Student: The target is a ribosomal protein eL8/eL30/eS12/Gadd45 domain-containing protein from Characiphysae: MVNENKSLVEALQSADADGRVTVGVYECAKIMTDDPDSVSFCVLAMDEEFECDIALQIHFTLIQAFCFDNDISIVRVNDVQRLAEIVSAKDETEDCHCLLITSPADGSWEDPALEKLHMFCEESRRSNDWLPEITLPAR

The starting nanobody, numbered sequentially along its chain, is: EVQLVESGGGLVQPGRSLTLSCAASGFSVSTWTMGWYRQAPGKQRELVAAILLGRISYADSVKGRFTISRDNAKNSIYLQMNSLRPEDTALYYCAAFDNHTFRAYWGQGTQVTVSS

Computed backbone of the complex, before any changes:
């Protein structure tokens, strides 16, 4: 059984330690456009206040379309602050609404947590849930 | 100062076409998210089409009929609207979105009316 909330934290922490996390809507969109094969996983941060933010809504629509077109595993979380803490992006204006995990250059790394997340996303898509939600654990 | 100026709206018969234009100033259309939204009377503003770095999304109701495009040299975006239907009647807004601050900028809107 996949414990997706624990796996997400572990995958993000591991990727961040390796310098393989990209933060920010524009920064993520640029990588997705320039080097889509390097993108391993995507996280969109949506809290309840976000649902009234039309600018974030359109950016997320574009990011989702990219991920679906390129078969990139993607999830949503509803705690932007917790996400920022996990990837050490807790400075004031850091844009943590979109995060990417990229693959290591020139190598296939086996991250067990990331593999579990891919399995979770595959199962969710089979149940017709293309943007599954993960609740981040309390710290 | 960010400014967005729409043009090209009008009254047309069902099945006809219109092209909307939006001239932007104060930023580059190539680096911000640009889009078209519309608002019919008594309804909320809804997405029609959006573009960021060559990635485009359309509302389901307009797919195959409408095309968004961008001309970086003229710092403008366009909406080609084909096979217009009465339900496309709305005030159409050009929108620009700062990717870092998420501030939204809107034009004044251009009216499109599709009626016999």

Tutor: Every structure and binding change here is computed from predicted interfaces rather than measured.

Student: What does the first trial, F97Y in the binder's CDR3, do?

Tutor: Predicted binding is reduced, so the start remains the running best. F97 rests against target I54, A55, I58 and H59, whereas the tyrosine variant cannot be placed reliably. An added hydroxyl may be hard to accommodate on this largely nonpolar patch.

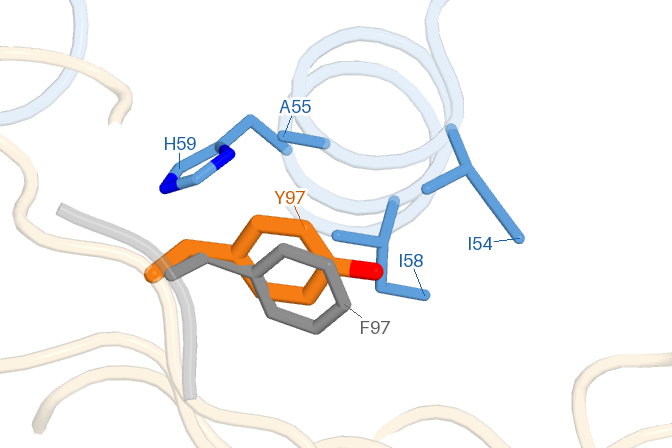
F97Y laid onto the earlier design's pose, with the old side chain gray, the new one orange and target I54, A55, I58 and H59 blue. Dashes in these pictures mark polar contacts in a single prediction; a bond that most other predictions lack is treated as absent in the text.

Student: What about F97M?

Tutor: It is predicted to be deleterious, and its binding geometry is uncertain. Methionine is nonpolar but flexible, so the two edits together suggest that this patch prefers a flat ring without a polar tip.

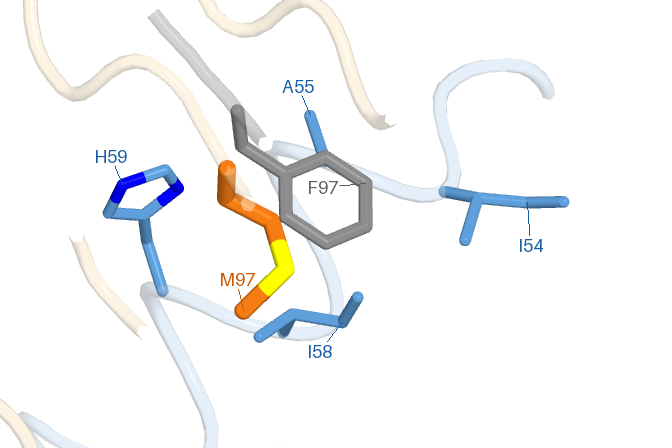
F97M with target I54, A55, I58 and H59.

Student: And F102N, further along CDR3?

Tutor: Predicted binding is improved, making this the running best. F102 touches target V25, H59 and D95; asparagine instead meets target A55, and binder F97 loses contact with H59. A smaller, polar side chain may be easier to fit near the histidine and aspartate.

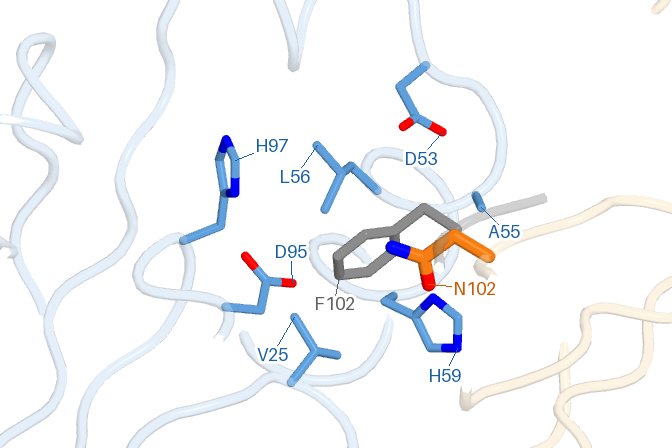
F102N with target residues including V25, A55, H59 and D95.

Student: How does L53N/S57T in CDR2 fare?

Tutor: It is predicted to be strongly deleterious. Binder L53 lies against target Y26, A29, K30 and T33, with a backbone hydrogen bond to T33, while binder S57 grazes target T61 and L62. The variant has no dependable pose. Losing leucine's nonpolar surface is a plausible cause, but the edits are not separated.

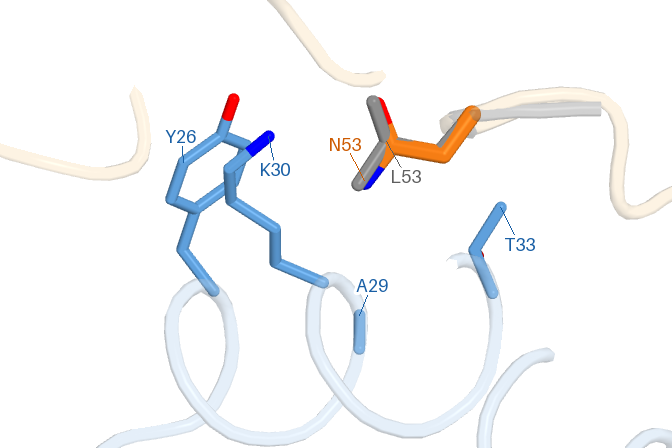
L53N laid onto the earlier design's pose, with target Y26, A29, K30 and T33.

Student: What happens with I56V/N102W?

Tutor: Predicted binding is reduced. In the running best, I56 only brushes target L62, and N102 touches target A55; the new contacts are uncertain. Tryptophan may be too bulky, consistent with asparagine outranking phenylalanine there, though I56V could also contribute.

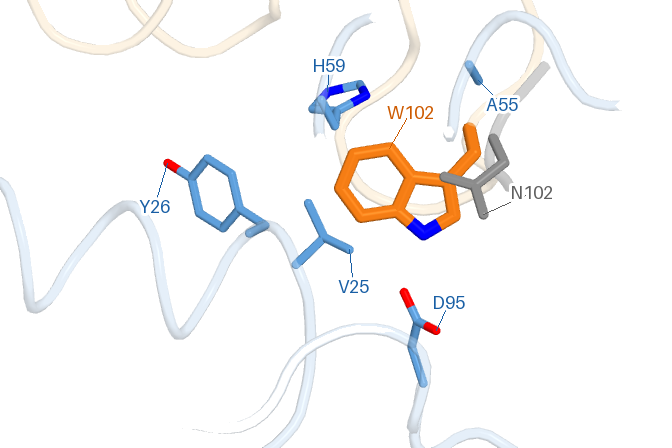
N102W with target V25, Y26, A55, H59 and D95.

Student: And L52F in CDR2?

Tutor: Predicted binding is greatly reduced. L52 sits against target A29, and no trustworthy arrangement emerges with phenylalanine. Both side chains are hydrophobic, so the trouble probably lies in the ring's size or shape.

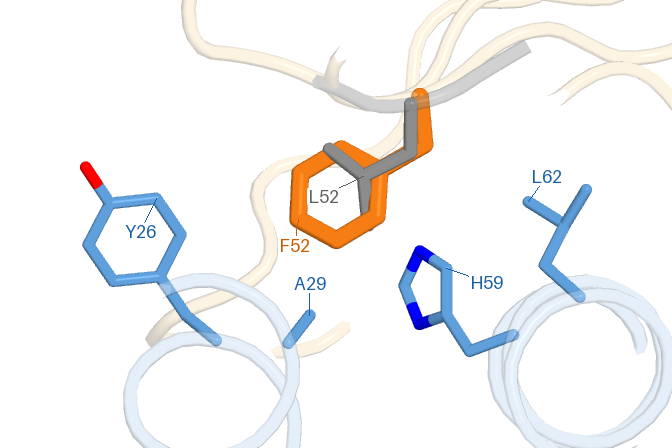
L52F with target Y26, A29, H59 and L62.

Student: What does S57V/N99P do?

Tutor: It is predicted to be strongly beneficial and becomes the running best. In CDR2, valine settles against target T61 and L62, which serine hardly reaches. In CDR3, proline keeps asparagine's contact with target Y26 but gives up its hydrogen bond to H59. Binder R55 gains packing against target L62, A65 and D69. Meanwhile, binder Y37 and A50 lose contact with target I58 and L62 respectively, and L53 loses its backbone bond. Better nonpolar packing and a stiffer CDR3 may outweigh those losses, but neither edit can take the credit alone.

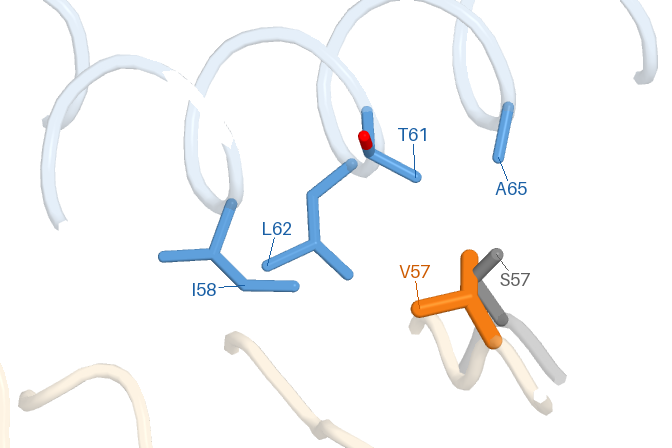
S57V with target I58, T61, L62 and A65.

Student: How about L53S?

Tutor: Predicted binding is sharply reduced. Leucine covers target Y26, A29 and K30, while the serine variant's placement is unresolved. This single edit supports the idea that the position needs a substantial nonpolar side chain, as L53N/S57T suggests.

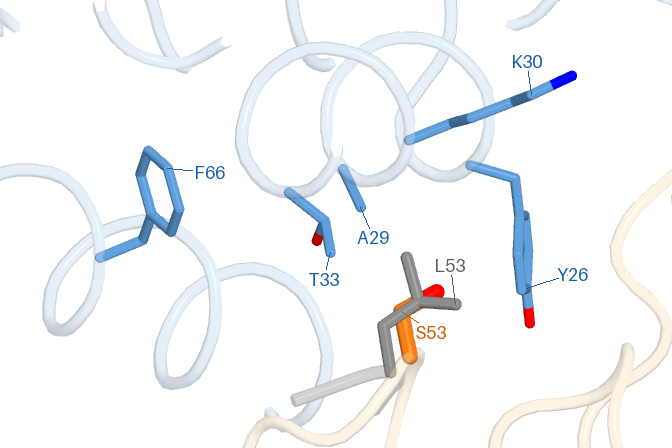
L53S with target Y26, A29, K30, T33 and F66.

Student: And R55L, in the same loop?

Tutor: It is predicted to be beneficial and is carried forward. Arginine contacts target L62, A65 and F66 and forms a salt bridge with D69. Leucine gives up A65 and D69, keeps L62 and F66, and adds A29, M32 and I63. Filling this hydrophobic patch between helices seems worth more than the charge pair. Binder G54 also gains a backbone hydrogen bond to target T33, binder V57 reaches target A65, and target L62 trades contact with binder L52 for A50.

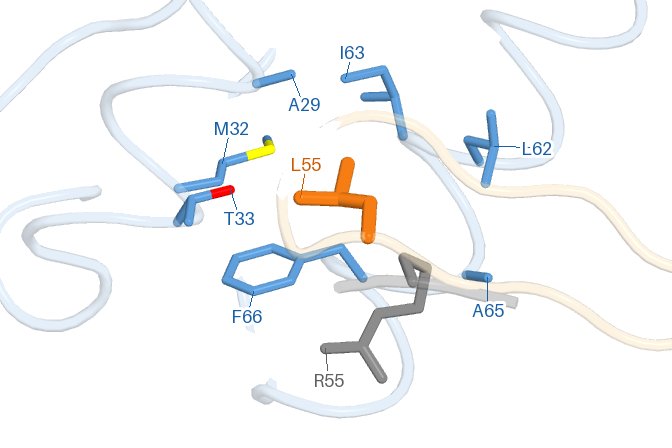
R55L with target residues including A29, M32, L62, I63 and F66.

Student: What comes of I56Y?

Tutor: Predicted binding is essentially unchanged, so I56 stays. Isoleucine skims target L62, and tyrosine only skims L62 and A65. Neither engages much, which probably explains the tolerance.

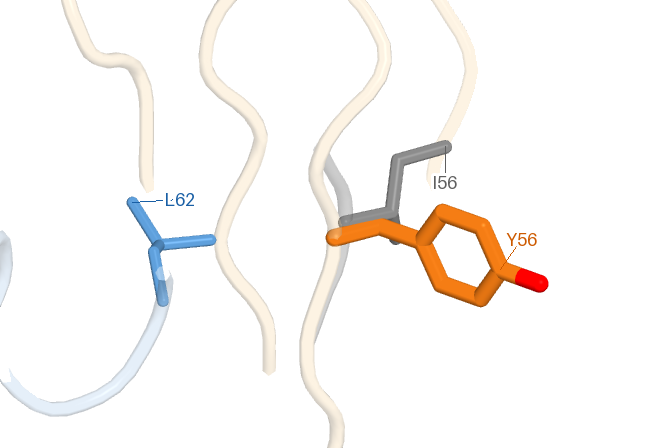
I56Y with target L62.

Student: What about G54A?

Tutor: It is predicted to be neutral, and the running best keeps glycine. Alanine preserves the backbone hydrogen bond to target T33 and adds packing against it. The methyl group apparently fits without offering a clear advantage.

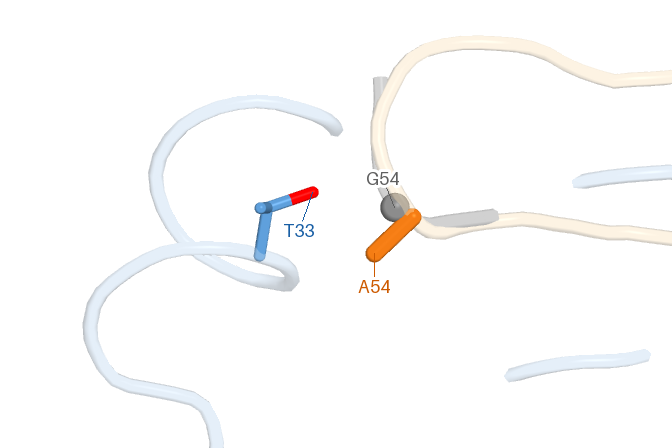
G54A with target T33.

Student: And V57T?

Tutor: Predicted binding is about the same, so valine remains. Threonine holds on to target T61 and L62 but loses A65. The two side chains share a branched shape, which may matter more here than being entirely nonpolar.

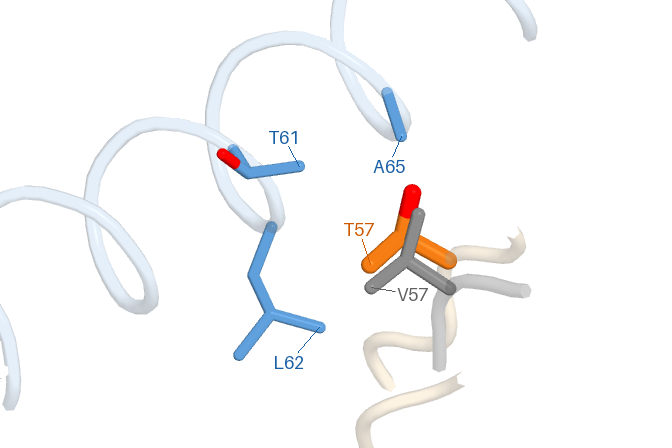
V57T with target T61, L62 and A65.

Student: How does L52R fare?

Tutor: It is predicted to be strongly deleterious. Arginine exchanges leucine's contact with target A29 for Y26 and H59, including a hydrogen bond to H59. Those contacts alone do not explain the drop. Crowding would fit both this and L52F, and partly burying a charge could add a cost.

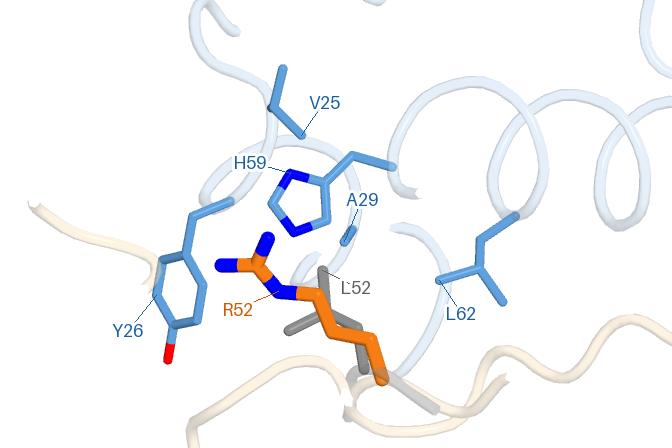
L52R with target V25, Y26, A29, H59 and L62.

Student: What does L55V do?

Tutor: The edit is predicted to be neutral, and leucine is retained. Valine still touches target A29, M32 and L62 but no longer I63 or F66, while contact with target Y26 passes from binder L53 to L52. Covering part of the hydrophobic patch appears sufficient.

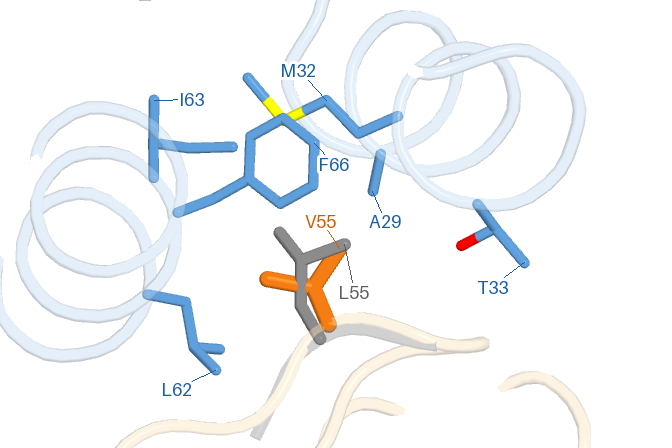
L55V with target A29, M32, T33, L62, I63 and F66.

Student: And L55W?

Tutor: Predicted binding is greatly reduced. Tryptophan keeps all of leucine's partners and adds a hydrogen bond to target T33. However, binder G54 loses its backbone bond to that threonine, and binder L53 and V57 lose target Y26 and A65 respectively. The large ring may push the surrounding loop out of position.

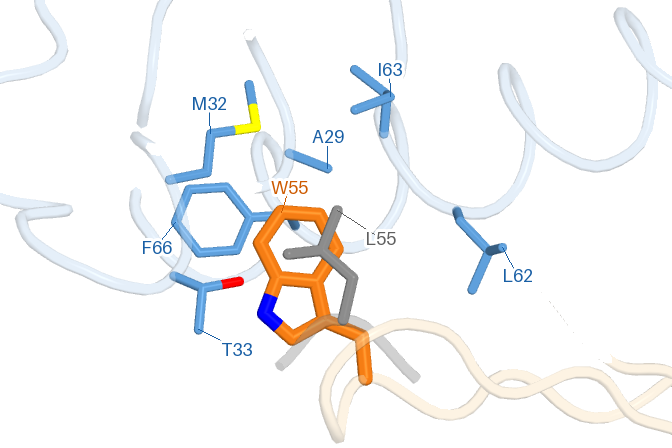
L55W with target A29, M32, T33, L62, I63 and F66.

Student: Which design ranks best overall?

Tutor: The one carrying R55L/S57V/N99P/F102N. Its predicted binding is greatly improved over the start, and its interface is modelled with confidence: EVQLVESGGGLVQPGRSLTLSCAASGFSVSTWTMGWYRQAPGKQRELVAAILLGLIVYADSVKGRFTISRDNAKNSIYLQMNSLRPEDTALYYCAAFDPHTNRAYWGQGTQVTVSS

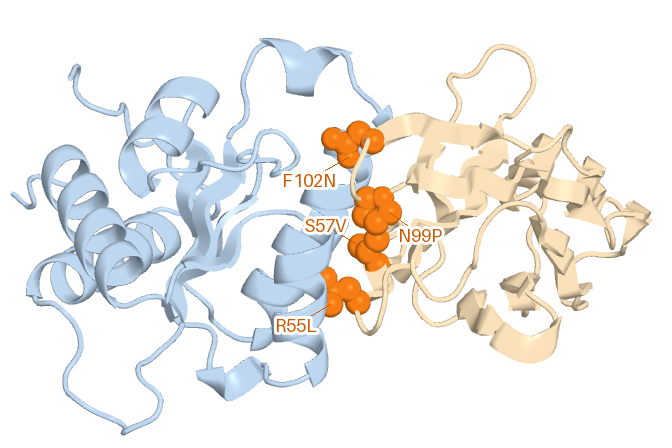
The final complex, with the target pale blue, the binder pale orange and side chains that differ from the start as orange spheres.

Student: So what does this target want from a binder?

Tutor: The predictions favor closely fitted, mostly nonpolar side chains against its helices. In CDR2, that means leucine at 52 against target A29, leucine at 53 across target Y26, A29 and K30, and leucine or valine at 55 on the patch around target M32 and L62. Valine or threonine suits binder 57, beside target T61 and L62. Glycine or alanine at binder 54 keeps the backbone bond to target T33, and binder 56 accepts isoleucine or tyrosine.

In CDR3, they favor phenylalanine at 97 against target I54, A55 and I58, and a small polar residue at 102, where asparagine in the final model touches target A55 and L56 and hydrogen bonds to H59. Binder P99 lies against target Y26, though its support comes only from a paired edit.

Unedited binder residues complete the interface: T33 hydrogen bonds to target H59, H100 meets target Y26, Y37 and W106 cover target I54, and L47 and A50 cover target I58.

The predictions argue against short polar residues at binder 53, phenylalanine or arginine at 52, tryptophan at 55, tyrosine or methionine at 97, and probably large rings at 102. On this surface, they tend to favor a good fit over an extra hydrogen bond or salt bridge.